# Interface substitutions in a minibinder against thiamine-phosphate synthase

The binder covered a surface of a Planctomycetota thiamine-phosphate synthase made largely of loops, with smaller contributions from strand and helix residues. The starting design was a 64-residue minibinder that met this surface mainly through its third helix and its N-terminal end.

Target sequence: MTKKDFLHRFRLYVLISSSIATKSVKETAGLAIDGGADAIQLREKTISDSEFISLAGEVRDITTKSGTLLVINDRVHVAKEINADGVHLGQQDMSALEARDIIGGGKIIGVSTHSVTQARRAQKDGADYIAIGPIYHTRTKDYEPSIGIQIIREISETVNIPFIAIGAITLDNLDEVLKAGASRVAVCSAIIGSNDIYSSTKQFKEKLNGQQAYG

Starting binder sequence: MTNEQKVLAILKGAKAGESEKAREELQELVDEGKLNIDVDDIDLDNIDDPFAVIDVLIFMDGIN

The two are predicted to dock like this:
């Protein structure tokens, strides 16, 4: 099974940042994997490249043994250096087309998108998956609603590559996201900021598998 | 402290009722170039879950 074939089958993507995690990055990754995470994304903004390579290498060893995908946020050269499974890019980062020239054809490129227009562009640029969100907004006033849950339907009709719903998704609102048509979610602080990362991850995974069992 | 840790601490303060102090501290981080957000887009008087807020800000590349 290729890594791109795996993207079509995976359900739970866990984002890990040392600034948010209640435990070390390595311990957090281990607990999330044991709880059922299908993919891990590492996101570090302030540590040096050499420090990030060392940290990501430790997580790579765990993900290799478990068969879990490892994706590096932003730093394409770090992803290449540690032989990660892929890289994830935001709208302020290089394009998927440019990243492909660096990381090669066999690696996964994901792109954060906040609109149908951005999702179409990411697909055209050769992204292997998109993240779409934020699904839930911490909106202060009713001036600018989040892209909201309705974008899930539009995206499913617009792009042919896998999409992953993200943005303030919790166990309490996950059922709504699934009912709207998402089969894959990304979670950060609801898992890595919790007191019991293993149990939180397992609960997310069980809900995701429960929906698949009926479908 | 990283900028994400500073933001999380400020948001916890807002949840605890210190919303005006939180507004001033976030605006200072914006003025310093550490945040790329409009502070008025966050309902600091009604923060229920600081982690949900920071997840959104991180996803939107609002923290440098």

All structures and effects were computed rather than measured, with each effect drawn from a comparison of predicted interfaces. Each design was made from, and compared with, the best one so far, termed the parent. Residues belong to the binder unless assigned to the target.

## The N-terminal contact and helix 3

In comparison to the parent, the binder carrying E4L+A52R+V53L+I63V showed essentially no change in predicted affinity. E4, in helix 1, had hydrogen-bonded to target S17 and S19 and formed a salt bridge with target R43, whereas L4 lay against target S19 and I20. V63 lost a backbone hydrogen bond to target K45, which paired with D61 instead. The new contacts may have offset the lost ones. The starting design remained the parent.

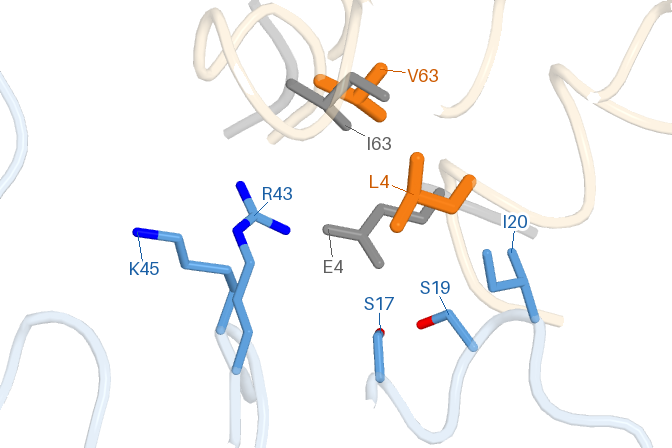
E4L and I63V near target S17, S19, I20, R43 and K45, with old side chains in gray, new ones in orange and target residues in blue. These views use one predicted model apiece and draw its polar contacts as dashes; the description keeps to bonds found in a majority of the models.

With F51V+A52R+V56Y+M60F, all in helix 3, predicted binding weakened, and the set was dropped. F51 had rested against target I20 and S189, but the smaller valine only grazed the serine. Y56 added a contact with target H137, and F60 kept the methionine's partners, target H114 and P134. Meanwhile, F59 moved off target S112, H114 and A131. Lost packing at position 51 or crowding by the new rings could have been responsible.

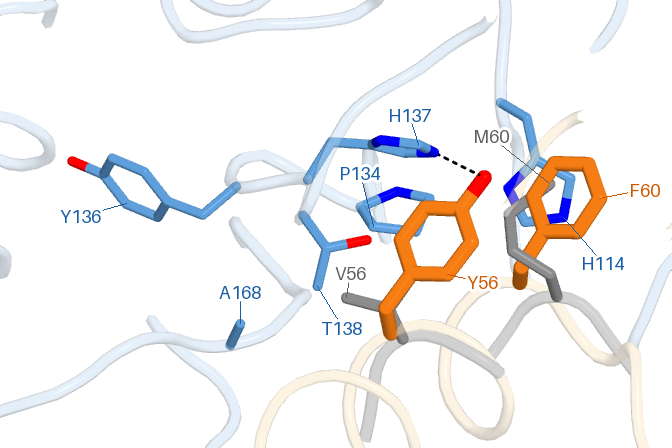
V56Y and M60F with target H114, P134, H137 and T138.

Relative to the parent, I42L+D43E+A52R+F59Y gave a roughly equivalent binder in the predictions and was not retained. Y59 occupied much the same pocket as phenylalanine, and its hydroxyl allowed hydrogen bonds to the backbone of target T113, A131 and G133. In the loop before helix 3, E43 gained a hydrogen bond to target T140. The contacts did not explain why these additions brought no benefit.

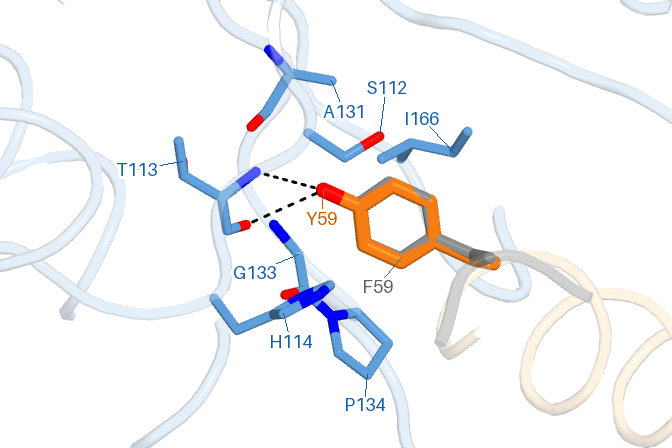
F59Y among target S112, T113, H114, A131, G133, P134 and I166.

I10A+F51L+V56M+M60Q was predicted to enhance affinity, and this design became the parent. V56 had touched target P134, while the longer, flexible methionine reached target Y136, H137, T138 and A168. Position 60 exchanged packing against target H114 and P134 for hydrogen bonds to the side chain and backbone of target T138, a role suited to an amide that both donates and accepts. L51 lay against target S189 and G193, and position 10 made no stable contact. Closer engagement of the target's 136–140 loop plausibly accounted for the gain, although no substitution was tested alone.

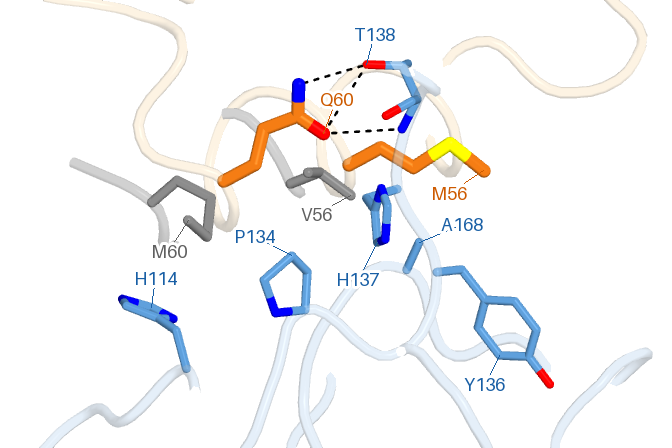
V56M and M60Q with target H114, P134, Y136, H137, T138 and A168.

## The target-facing side of helix 3

The modelled affinity of the N3E+L51V+I54L+M56Y variant was far lower than the parent's. The binder could not be placed reliably, leaving its new contacts unknown. In the parent, N3 had no stable partner and I54 only brushed the target, so suspicion fell on the shortened side chain at 51 and the rigid ring at 56. The parent was kept.

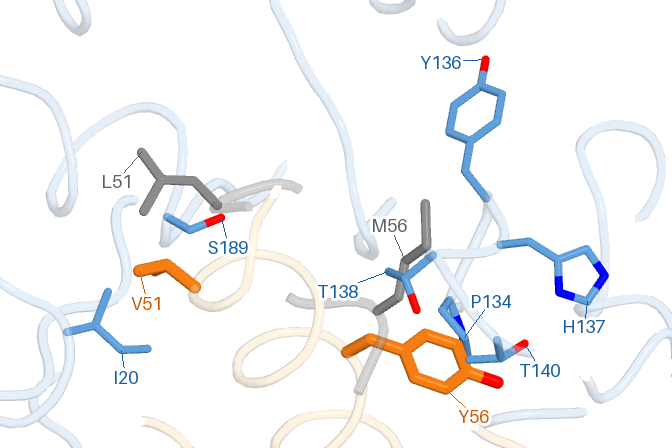
M56Y and L51V with target I20, P134, Y136, H137, T138 and S189.

A16S+S19K+M56Y+Q60F greatly weakened predicted binding and was also discarded. Y56 touched target P134, H137 and T138 but lacked methionine's contacts with target Y136 and A168. F60, whose ring cannot replace an amide's hydrogen bonds, left target T138 for target H114 and P134, and the binder shifted on the surface. Positions 16 and 19 made no lasting contact, making the aromatic substitutions the likelier cause.

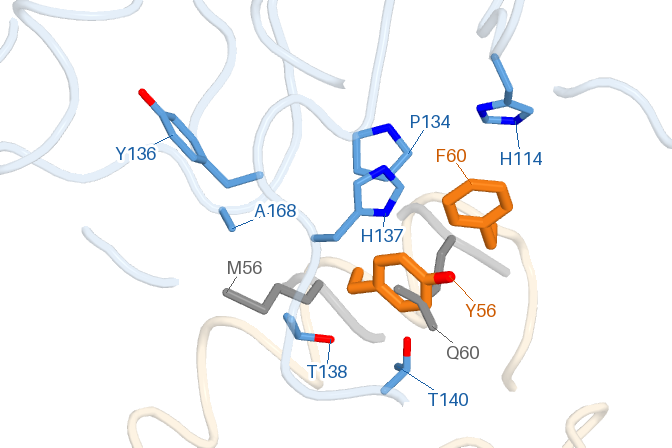
M56Y and Q60F with target H114, P134, Y136, T138 and A168.

Compared with the parent, the binder carrying E4A+L8F+A52G+F59L showed a large loss of predicted affinity and was set aside. No dependable binding orientation emerged. Alanine removed the carboxylate that had paired with target R43, and leucine replaced a ring seated among target L15, I166, G167 and C188. Either could have been costly, and glycine at 52 may also have loosened helix 3.

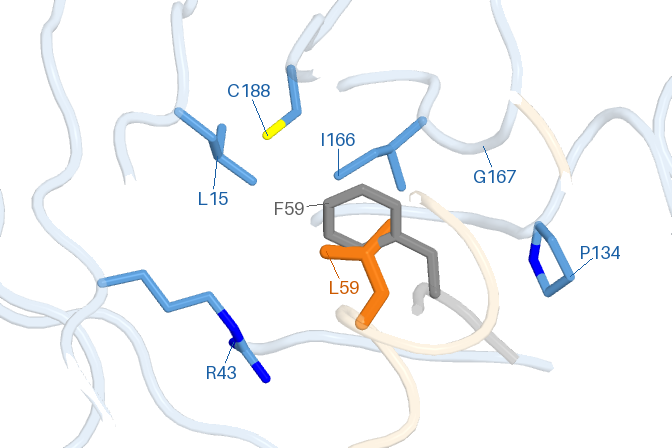
F59L with target L15, R43, P134, I166, G167 and C188.

With Q5D+L8R+L57E+F59L, modelled binding weakened sharply, and the parent stood. Placement was again uncertain. Q5 had rested on target S19, while L8 and L57 lay at the fringe, near target I20 and T138 respectively. All three became charged, which may have disturbed the interface or the binder's own fold, so the loss could not be assigned to F59L alone.

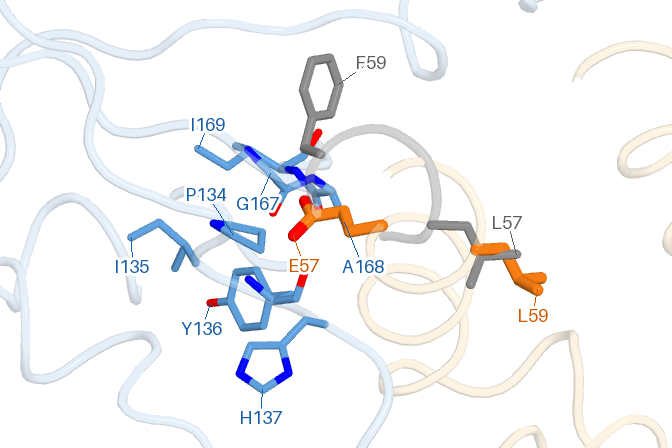
F59L and L57E, overlaid on the parent's pose, with target P134, Y136, H137, G167 and A168.

## The periphery and the target's 136–140 loop

Relative to the parent, K15H+I47V+D48K+V53T produced a better predicted binder, which became the new parent. None of these positions, in helix 1, helix 3 and the loop preceding it, held a stable target contact before or after. Elsewhere, D41 left target R139 to lie against target T138 and hydrogen-bond to target T140, and Q60 gained a backbone hydrogen bond with target R139. The benefit was presumably indirect, perhaps arising from a change in how the binder's loop was seated.

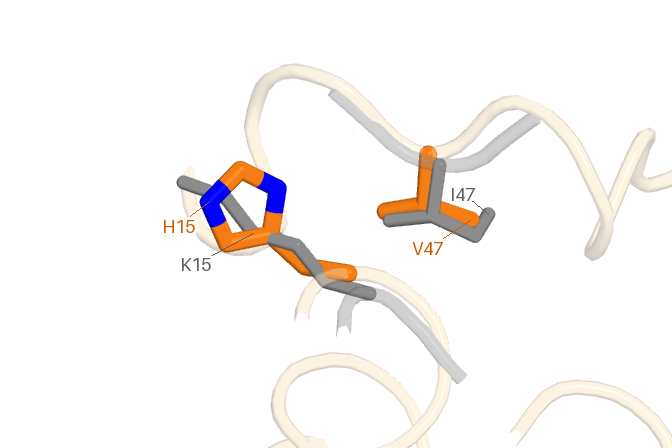
K15H and I47V, with no target residue near enough to be drawn.

Q5N+L51Q+Q60D+D61W was predicted to diminish affinity severely and was not carried forward. The modelled complex was too uncertain to assign contacts. Aspartate is shorter than glutamine and lacks its hydrogen-bond donor, so it probably could not reproduce the bonds to target T138. The design also made the packing residue at 51 polar and put a bulky indole at 61, which had only skirted target H114.

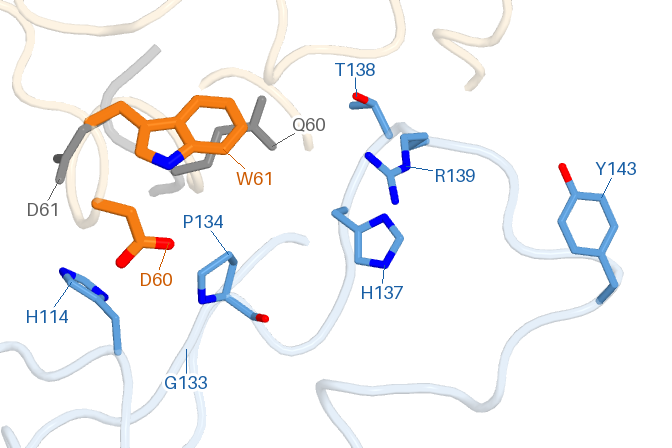
Q60D and D61W with target H114, P134, H137, T138 and R139.

The computed affinity of the V47I+T53V+M56V+Q60M variant was far below that of the parent, which was retained. All four substitutions restored starting residues. V56 touched target P134 and A168 but no longer reached target Y136, H137 or T138. M60 returned to target H114 and P134, giving up the hydrogen bonds to target T138 and R139, and D41 lost its hold on the same loop. New packing of V53 against target T138 evidently did not compensate. This reversal supported the inference that the hold on this loop mattered.

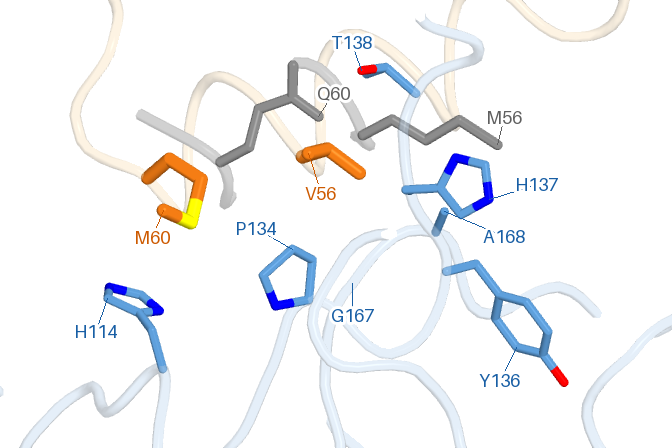
M56V and Q60M with target H114, P134, Y136, H137, T138 and A168.

Q5S+I58E+Q60H+I63Q greatly weakened predicted binding, leaving the parent in place. No trustworthy arrangement of the complex was obtained. Although histidine is polar, its rigid ring may not have matched the geometry of glutamine at target T138. I58 had been in marginal contact with target R43, but any attraction between that arginine and the new glutamate was insufficient to rescue the design.

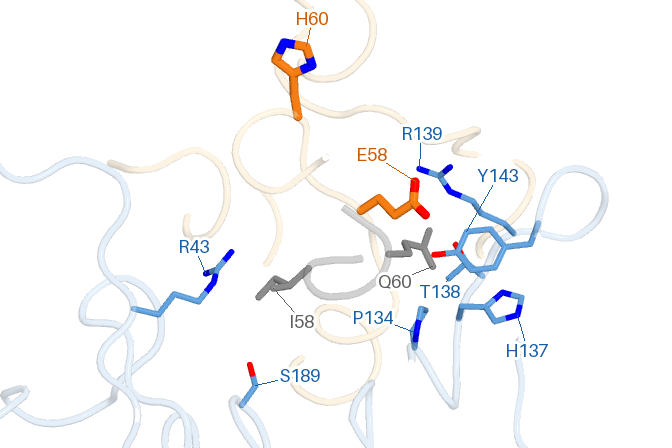
Q60H and I58E, overlaid on the parent's pose, with target R43, H137, T138 and R139.

## The flanks of helix 3 and the pocket around binder position 59

In comparison to the parent, the binder carrying L8Y+I54E+L57R+I58N showed a steep loss of modelled affinity and was dropped. Its position on the target was unresolved. L57 had lain against target T138, whereas L8, I54 and I58 had made only glancing contacts. Putting charged or polar groups in place of three aliphatic side chains on helix 3 may have damaged the binder's internal packing as well as the interface.

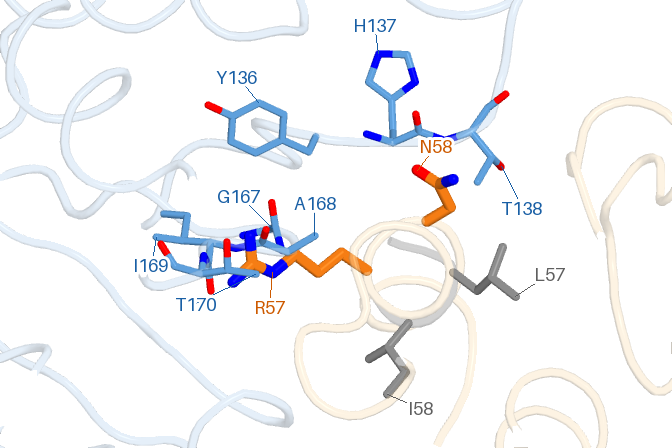
L57R and I58N, overlaid on the parent's pose, with target Y136, H137, T138 and A168.

With E4S+D41K+I54S+F59V, predicted binding became far weaker, and the parent was kept. New contacts could not be read with confidence, but several anchoring side chains had been replaced together. Serine could not preserve the salt bridge from E4 to target R43. Lysine at 41 replaced the partner of target T140 with a positive charge near target R139, and valine was probably too small for the pocket that held F59.

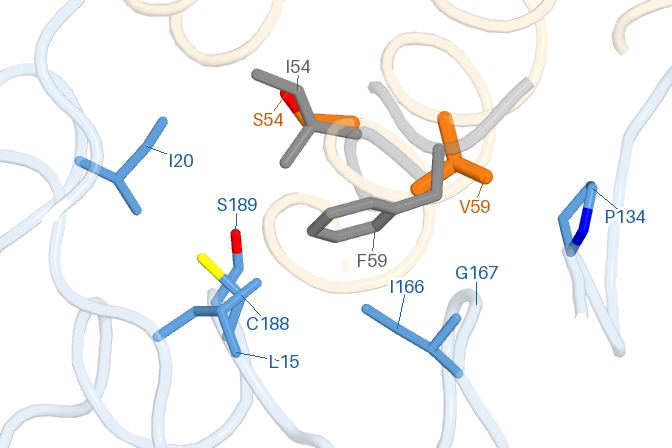
F59V and I54S, overlaid on the parent's pose, with target L15, I20, I166, C188 and S189.

Relative to the parent, E4D+L51H+F59M+Q60H yielded a poorer predicted binder and was not adopted. D4 kept the salt bridge with target R43, H51 preserved leucine's packing while hydrogen-bonding to target S189, and M59 still reached target L15, I166 and G167. H60, however, lay against target H114 and P134 without glutamine's hydrogen bonds, and D41 lost target T138 and T140. Weaker attachment to that loop was the most apparent explanation.

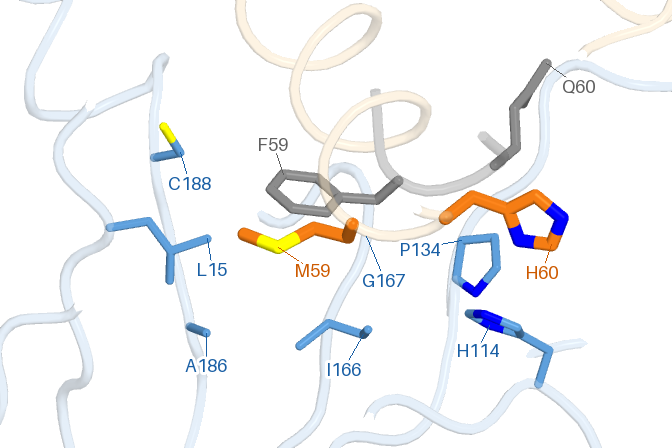
F59M and Q60H with target L15, H114, P134, I166 and G167.

N36Q+D41Q+F59W+Q60E was predicted to diminish affinity greatly and was discarded. W59 fitted among target residues including S112, H114 and I166 and hydrogen-bonded to the backbone of target G133, while E60 formed a salt bridge with target R139. However, the hydrogen bonds from position 60 to target T138 and from position 41 to target T140 disappeared, and M56 lost target Y136 and A168. The larger ring and the new charge pair apparently could not make up for these losses. Position 36 had no stable contact in either form.

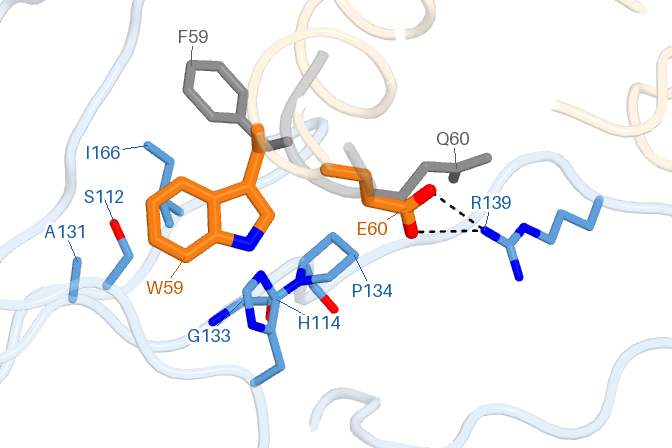
F59W and Q60E with target S112, H114, G133, P134, R139 and I166.

## The interface as a whole

The best design carried I10A+K15H+I47V+D48K+F51L+V53T+V56M+M60Q. It was predicted to bind far better than the starting design, and its interface was modelled with confidence.

Final binder sequence: MTNEQKVLAALKGAHAGESEKAREELQELVDEGKLNIDVDDIDLDNVKDPLATIDMLIFQDGIN

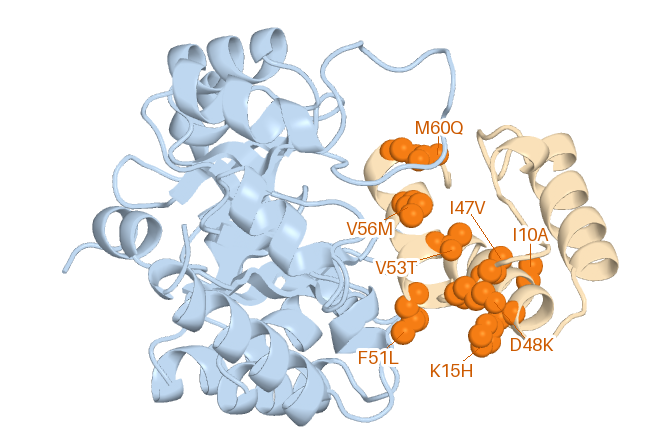
The whole final complex, with the target in pale blue, the binder in pale orange and side chains that differ from the start as orange spheres.

Because substitutions always came in groups, preferences at single positions remained inferences. The predictions most consistently favored a binder that held the target's 136–140 loop, using a flexible hydrophobic methionine at 56, a neutral glutamine amide at 60 and an aspartate at 41 to accept a hydrogen bond from target T140. They also favored phenylalanine at 59, in the pocket lined by target L15 and I166, although tyrosine was tolerated in the starting background. Leucine at 51 and the never-varied D55 provided packing and hydrogen bonds, respectively, at target S189. An acidic residue at 4 paired with target R43, though one design with leucine there held level.

The predictions disfavored every design that replaced Q60, placed tyrosine at 56 or returned it to valine, or put an aliphatic residue, methionine or tryptophan at 59. Designs with valine or a polar residue at 51, or with polar or charged residues at 54, 57 or 58, also fared worse. Overall, they favored a helix 3 with its hydrophobic side chains preserved and its polar groups placed to hydrogen-bond with target T138 and S189.